Interviewer: One serine stands out on this target, just after an aspartate at the start of a helix, where carrier domains typically bear their phosphopantetheine arm. The target is a carrier domain-containing protein from Spirochaetota, possibly a single domain of it.

Its sequence is: MANSDDLKKIIVDIVKDSDVTINTINDDTILIGEDGLFFDSIDVLELIVEIEKKYGIKIKDNHIINEKFNTFKSLDEFITENAKK

The starting nanobody is: QVQLVESGGGLVQAGGSLRLSCAASGRTFSISIMGWFRQAPGKEREFVAAISWGGGRTYYADSVKGRFTISRDNAKNTVYLQMNSLKPEDTAVYYCAANTDIFYNIGVPGGVQYWGQGTQVTVSS

A model of the two together, with the target as the first chain:
Amino acid sequence: MANSDDLKKIIVDIVKDSDVTINTINDDTILIGEDGLFFDSIDVLELIVEIEKKYGIKIKDNHIINEKFNTFKSLDEFITENAKK
Amino acid sequence: QVQLVESGGGLVQAGGSLRLSCAASGRTFSISIMGWFRQAPGKEREFVAAISWGGGRTYYADSVKGRFTISRDNAKNTVYLQMNSLKPEDTAVYYCAANTDIFYNIGVPGGVQYWGQGTQVTVSS
């Protein structure tokens, strides 16, 4: 299971910030919210689209974002539990 | 709260163009993103396009890329959807959508916080 590296690459490609790399993202990295990596709702939309494509899941419920997208760890665990294949 | 009012729908021949407008009112300073969905008869409401409130960044569904352009007029709190090269499959009720909370996914109907009432677009062959 390489969810961590593949997911980190998706995040890096969306953020487009030279200070954010696979090596700077860890379990405690805040994704959305105050001090999070994503400041723009378009980035959140892109993140969700790329996750759905990569892992074969559908994120239709608004509360999943509130519950699971806060940190890298919570998102990685959600993907691990719900990914097809 | 936020209220959204669409206008600009109508009947147009294939290959033609329409421009939809969506005026936002209420607590518009809280809006983070606005967008458009559409719903054809017998189909689920589907995402069309979105534009960020602050940065002017846009995102389009694959089916409309290159034909539709979303834009906004900050002074009027209004977003526009310029629809060119219209096809009969673009026939639908078009809904304006807005979110104030970044944790809500405007890309799916279940993530939309505020809806307009819809405007009909009909493209004849």

How do they meet?

Designer: Numbering runs sequentially along each chain, not by an antibody scheme. That serine is target S41. The binder's CDR1 touches it, CDR2 lies along target D40 to V49, and CDR3 reaches target I32 and the stretch from K60 to N66. Every structure here is predicted, and every verdict on binding is computed from those structures, not measured.

Interviewer: The starting design is our template. Binder I33 rests on target S41 and I42, F103 on target I32, I65 and N66, and G111 skims target K60 and N62. Would ordering I33->V/F103->R/G111->S give me a better predicted binder?

Designer: No, an equivalent one, so the template stays. V33 and R103 make only faint contact, while S111 hydrogen-bonds to target N62 and binder N105 to the backbone of target S41. New polar contacts may offset lost packing.

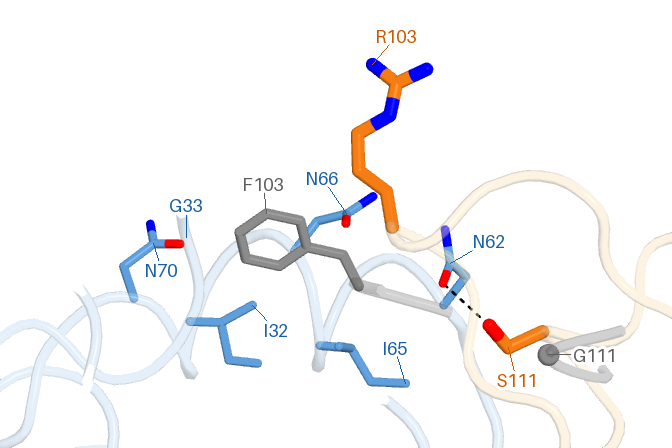
F103->R and G111->S near target I32, N62, I65 and N66, with old side chains gray, new ones orange and target residues blue. These views use one predicted model apiece and draw its polar contacts as dashes; the text counts only contacts that most of the models share.

Interviewer: Binder Y59 lies across target L45, E46 and V49, and G107 grazes that leucine. Suppose someone swaps in I33->V/Y59->N/G107->T. Is that a predicted upgrade?

Designer: No, a downgrade, with no reliable placement on the target. I33->V also appears in the neutral round, so I suspect the other mutations. Asparagine cannot cover a helix face as tyrosine's ring does.

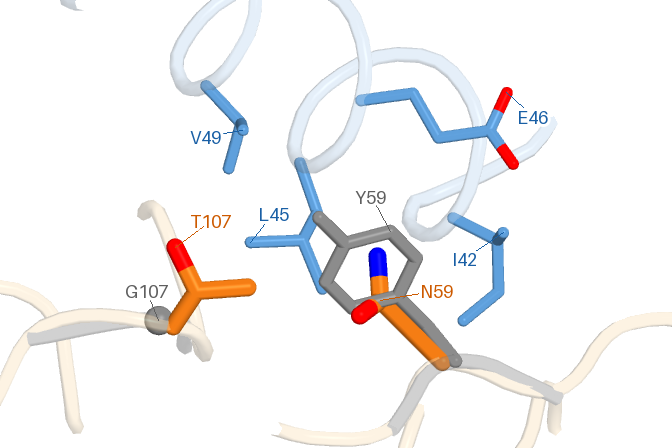
Y59->N and G107->T, laid onto the template's pose, by target L45, E46 and V49.

Interviewer: Binder A50 brushes target I42 and L45, and N105 sits against target I48 and I65. Is A50->F/F103->W/N105->L predicted to bind worse than the template?

Designer: Yes, worse, and its docking is uncertain. The larger rings may crowd the interface, while leucine gives up asparagine's hydrogen-bonding amide.

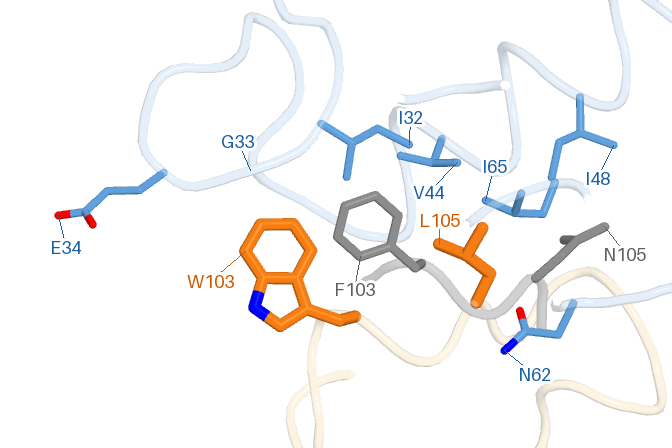
N105->L and F103->W near target I32, V44, I48 and I65.

Interviewer: Binder Y104 leans on target N62. Would A50->E/F103->Y/Y104->N give me a better binder in the model?

Designer: No, a far worse predicted binder, without a dependable pose. Glutamate at 50 would bring charge beside hydrophobic target I42 and L45, a plausible cost.

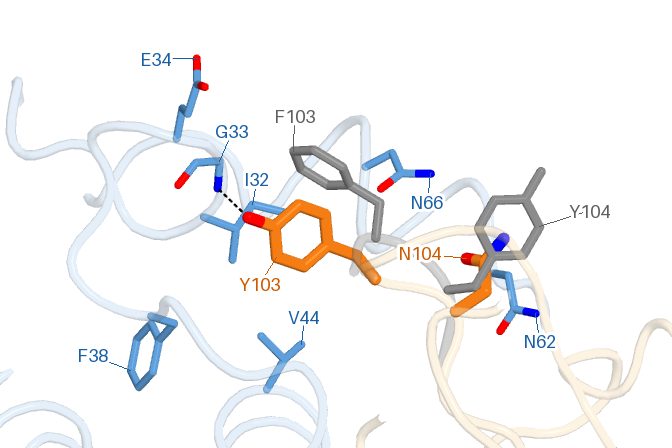
F103->Y and Y104->N near target I32, N62 and N66.

Interviewer: Suppose we try I33->D/Y59->W/N105->M, changing residues that touch target I42, L45 and I48, respectively. An upgrade?

Designer: No, a predicted downgrade, and the complex is unresolved. Aspartate may be unwelcome near acidic target D40 and D43, and position 105 again loses its amide.

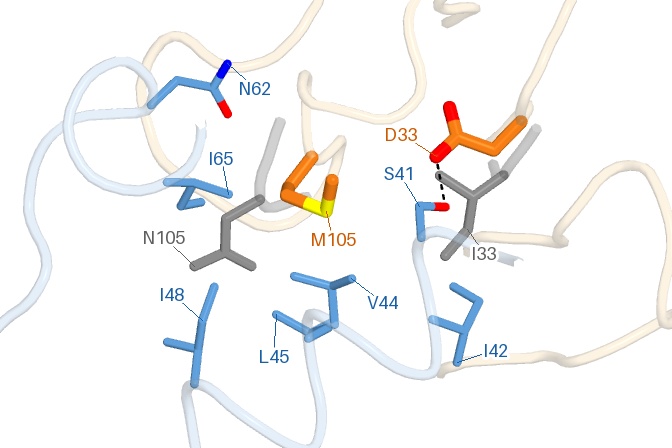
N105->M and I33->D near target S41, I42, I48 and I65.

Interviewer: Binder I102 nestles among target I32, F39, D40 and V44. Is I102->G/F103->D/G107->D expected to bind worse?

Designer: Yes, far worse, with no trustworthy pose. Glycine probably leaves that largely hydrophobic hollow empty, and the aspartates add negative charge facing an already acidic surface.

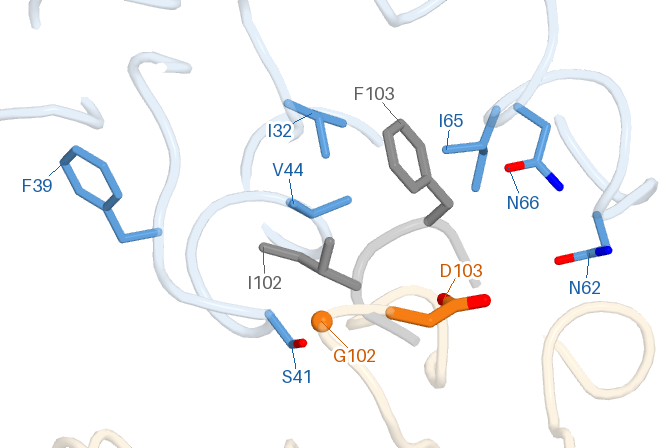
F103->D and I102->G, laid onto the template's pose, by target I32, F39, V44 and I65.

Interviewer: Binder G55 has no steady contact, V108 touches target K60, and F103 still meets target I32, I65 and N66. Would ordering G55->M/F103->H/V108->L give me a better binder?

Designer: Yes, a better predicted binder, and it becomes the template. H103 keeps target I32 and N66, and its backbone hydrogen-bonds to target N62. L108 reaches target I48, I59, N62 and I65, while M55 just grazes target D40. Binder N105 also bonds to the backbone of target S41, and P109 meets target K60. Leucine's longer reach and histidine's polar ring may both help, but the credit is shared.

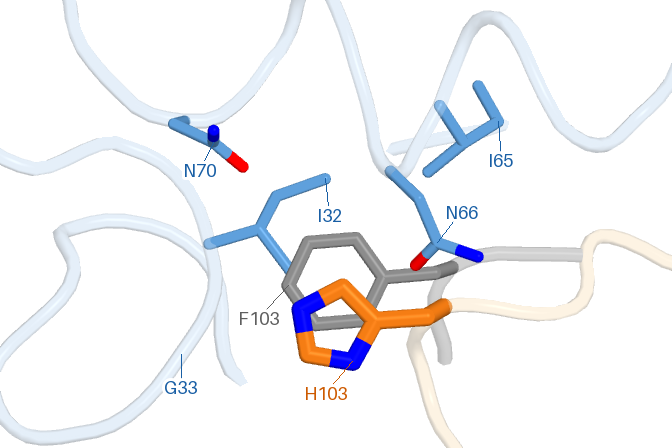
F103->H beside target I32, I65 and N66.

Interviewer: Binder T58 brushes target I42, I106 has no steady partner, and G107 skims target L45. Suppose someone adds T58->S/I106->Y/G107->L. Is that an upgrade?

Designer: No, a large predicted downgrade, with no clear docking. The old contacts are too faint to explain it. Perhaps CDR3 needs glycine's flexibility at 107.

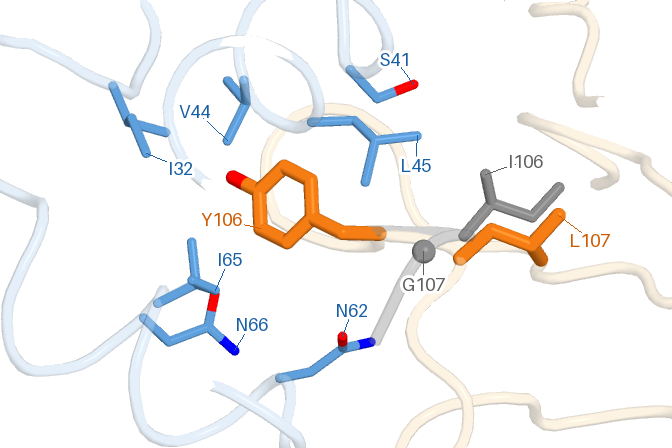
I106->Y and G107->L near target S41, V44 and L45.

Interviewer: In this template, binder S32 only grazes target S41, Y104 only grazes target N62, and I106 remains free. Is S32->V/Y104->A/I106->Y worse at binding?

Designer: No, it is predicted to be far better, and becomes the template. V32's backbone hydrogen-bonds to target S41. A104 lightly touches target V44, I48, N62 and I65, and Y106 brushes target L45. In CDR2, M55 now rests on target D40 and bonds to it through its backbone, while S52 meets target I42. Binder I33 loses that isoleucine, and the bonds from H103 to target N62 and N105 to target S41 go. Removing the bulky ring at 104 may let CDR3 settle differently, though the mutations are not separated.

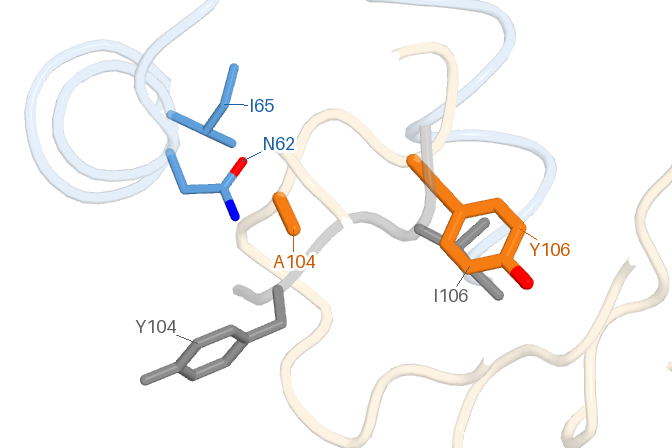
Y104->A and I106->Y, shown with target N62 and I65.

Interviewer: Binder H103 now rests on target I32 and N66, L108 on target K58 and K60, and A104 keeps its light contacts. Would H103->Y/A104->Y/L108->I give me a better binder?

Designer: No, a far worse one by prediction. Y103 gains a hydrogen bond to the backbone of target I32, but Y104 meets only target N62, I108 loses target K58, and binder G111 loses its backbone bond to target N62. That fits a preference for a small residue at 104, without proving it.

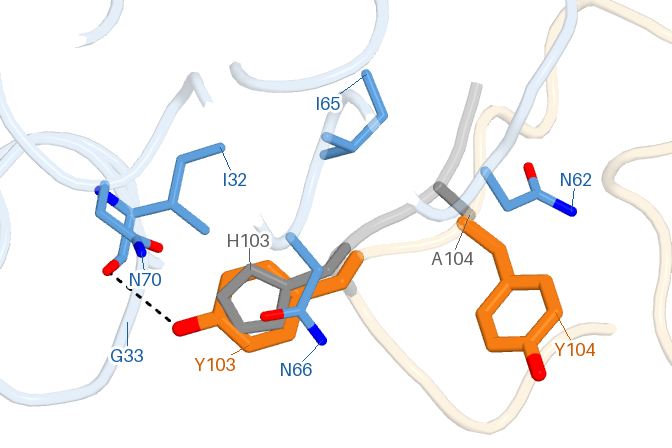
H103->Y and A104->Y near target I32, N62, I65 and N66.

Interviewer: Binder V32 bonds to target S41, R57 forms a salt bridge with target D43, and Y59 covers target I42, L45 and E46. Suppose we swap in V32->E/R57->S/Y59->L. An upgrade?

Designer: No, a steep predicted downgrade. E32 loses the hydrogen bond, S57 keeps target I42 but loses the bridge, and L59 no longer reaches target E46. M55's bond to target D40 goes too. Trading positive charge for negative probably suits this acidic stretch poorly.

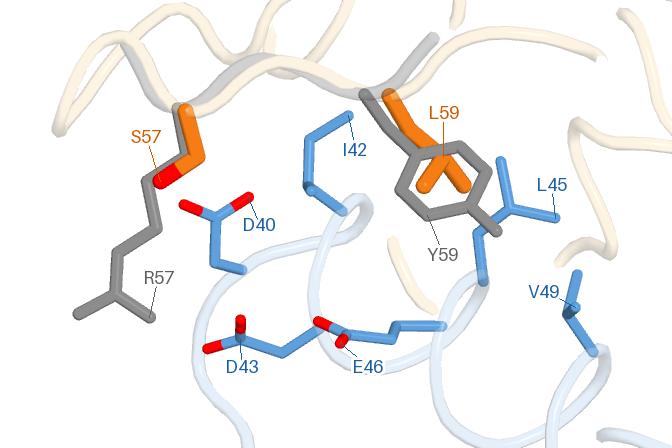
Y59->L and R57->S by target I42, D43, L45 and E46.

Interviewer: Binder M55 holds target D40, H103 meets target I32 and N66, and G107 skims target L45. Is M55->R/H103->Y/G107->F expected to bind worse?

Designer: Yes, far worse, and the model cannot place it firmly. Arginine might seem a natural partner for target D40, but any benefit could be masked by the large rings entering CDR3.

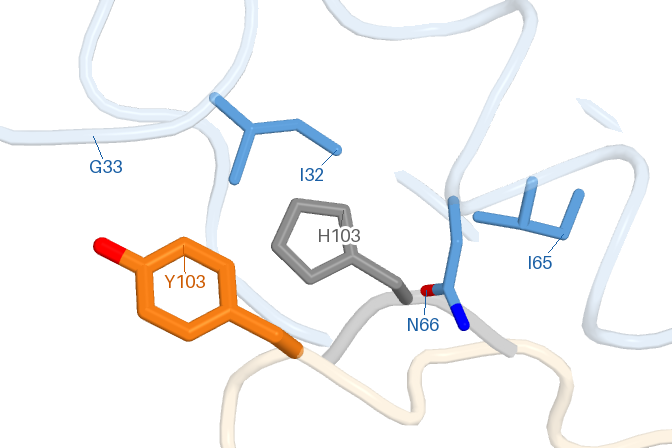
H103->Y beside target I32, I65 and N66.

Interviewer: Binder N105 now touches target I48 and hydrogen-bonds to target E52, the backbone of target I59 and, through its own backbone, target N62. A104 and G110 brush that asparagine. Would A104->M/N105->T/G110->E give me a better binder?

Designer: No, a much worse predicted binder, of uncertain pose. Threonine probably cannot reproduce the amide's bonds, and methionine puts bulk back at 104.

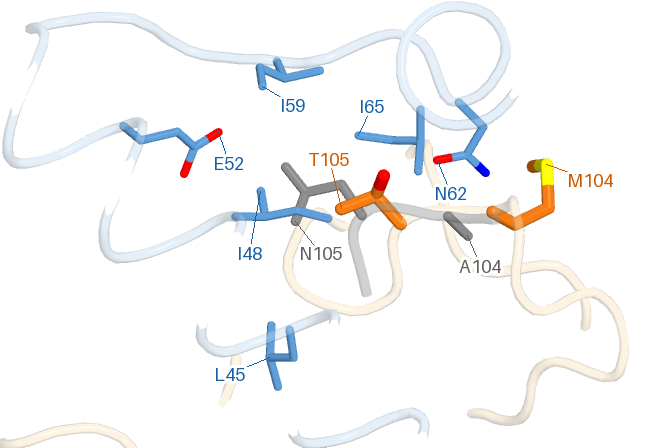
N105->T and A104->M, laid onto the template's pose, by target I48, E52, I59 and N62.

Interviewer: Binder A50 and G107 graze target I42 and L45, respectively, and H103 lies against target I32 and N66. Suppose someone makes A50->W/H103->F/G107->S. Is that an upgrade?

Designer: No, a large predicted downgrade. F103 meets target I32 and G33 but not N66, while W50 and S107 add little contact. Binder F47 loses target L45, and M55 and I102 no longer rest on target D40. Tryptophan may be pushing its neighbours away.

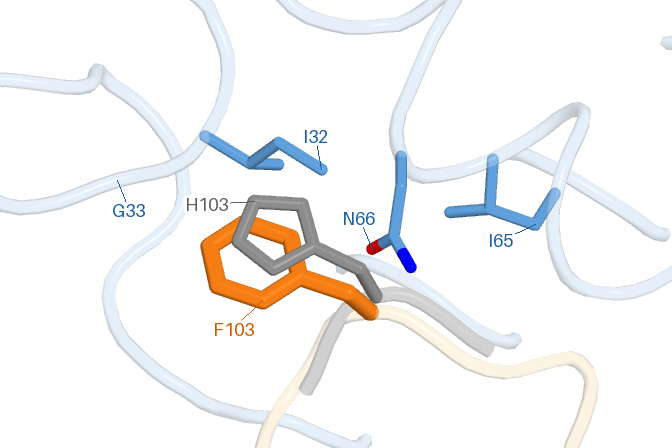
H103->F beside target I32, G33 and N66.

Interviewer: Binder I33 touches target S41, G111's backbone bonds to target N62, and N105 has its polar network. Is I33->T/N105->F/G111->T predicted to be worse?

Designer: Yes, far worse, with no settled complex. A phenyl ring cannot replace the amide's bonds to target E52 and I59, which is my likeliest explanation.

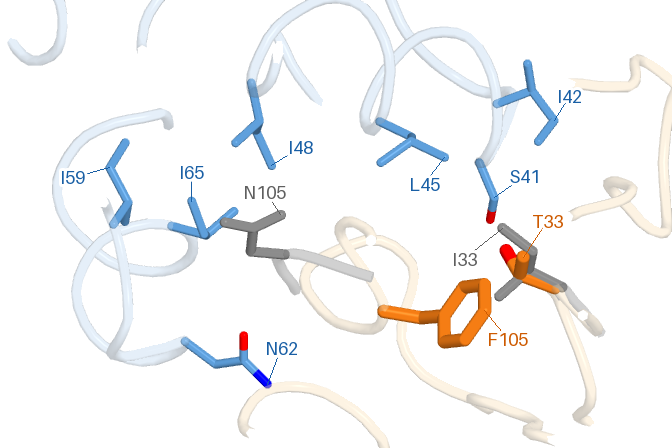
N105->F and I33->T, laid onto the template's pose, by target S41, I48 and I59.

Interviewer: Binder I102 fills the space among target I32, F39, D40, S41 and V44, with H103 and N105 engaged nearby. Would I102->G/H103->D/N105->L give me a better binder?

Designer: No, the prediction is far worse, and the pose unreliable. CDR3 probably loses its hydrophobic anchor and its polar one together.

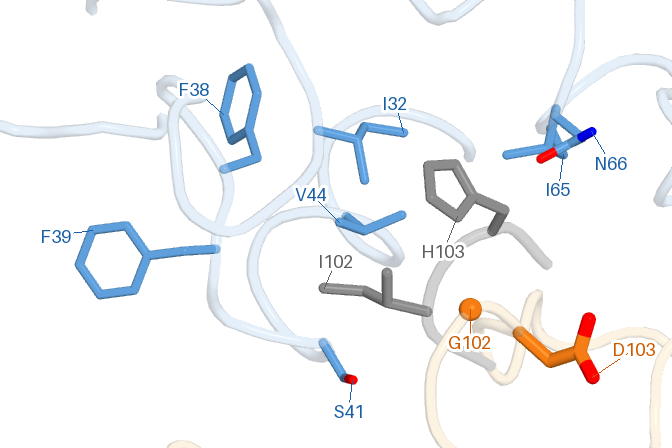
I102->G and H103->D, laid onto the template's pose, by target I32, F39, V44 and N66.

Interviewer: Binder G110 and G111 run past target N62, and I33 rests on target S41. Suppose we swap in I33->K/G110->R/G111->W. An upgrade?

Designer: No, a big predicted downgrade, without convincing docking. Serine at 111 is tolerated in the first round, so bulk may be the trouble. Adding positive charge does not rescue this combination.

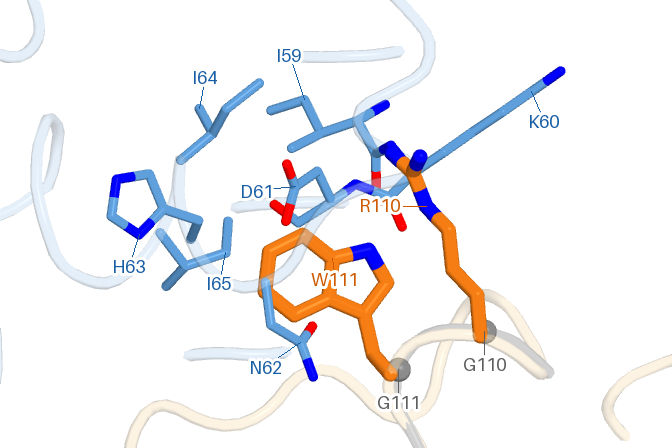
G111->W and G110->R, laid onto the template's pose, by target K60, D61 and N62.

Interviewer: Binder V32 and G111 bond through their backbones to target S41 and N62, respectively, and T58 brushes target I42. Is V32->Y/T58->S/G111->D expected to bind worse?

Designer: Yes, far worse, and no pose is secure. Backbone bonds depend on close approach, which a bulky or charged side chain might prevent.

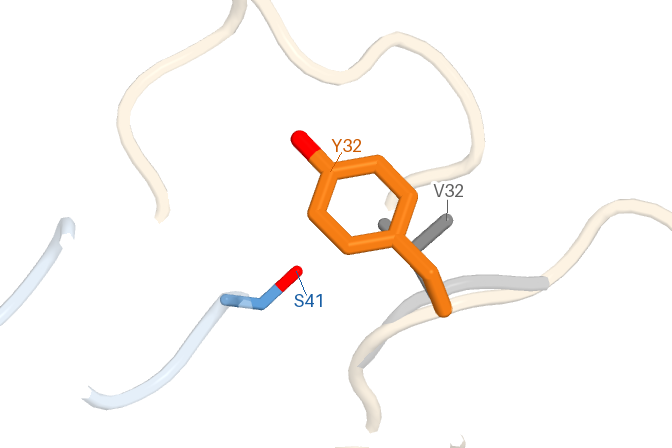
V32->Y, laid onto the template's pose, beside target S41.

Interviewer: Which design comes out best overall?

Designer: The template carrying S32->V/G55->M/F103->H/Y104->A/I106->Y/V108->L. Its predicted binding is far better than the start's, though the modelled interface is only moderately confident.

Its sequence is: QVQLVESGGGLVQAGGSLRLSCAASGRTFSIVIMGWFRQAPGKEREFVAAISWGMGRTYYADSVKGRFTISRDNAKNTVYLQMNSLKPEDTAVYYCAANTDIHANYGLPGGVQYWGQGTQVTVSS

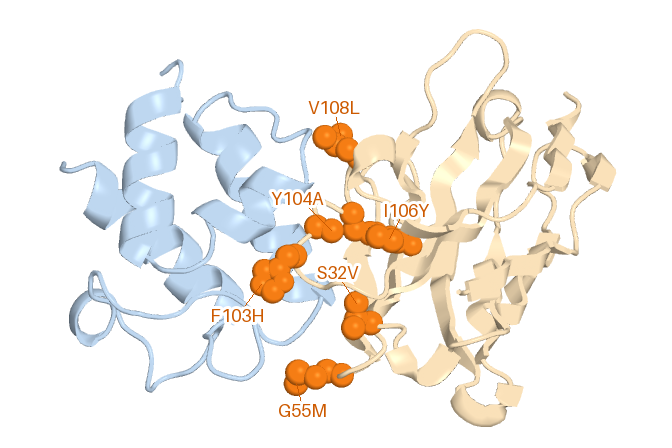
The whole final complex, with the target pale blue, the binder pale orange and side chains that differ from the start as orange spheres.

Interviewer: So what does this target want from a binder?

Designer: The predictions favor hydrophobic cover edged with well-placed polar groups. In CDR3, that means isoleucine at 102 between target I32, F39 and V44, histidine at 103 by target N66, and asparagine at 105 bonding to target E52 and I59. Small A104 goes with Y106, and L108 lies along target K58 and K60. In CDR2, S52 and M55 engage target D40, R57 pairs with target D43, and Y59 joins framework F47 over target L45. The backbones of binder V32 and G111 hold target S41 and N62.

The predictions disfavor added acidic residues, bulk at binder 50, 104, 110 or 111, and replacing I102, N105, Y59 or G107. Because the mutations always come in groups, each of these preferences remains an inference.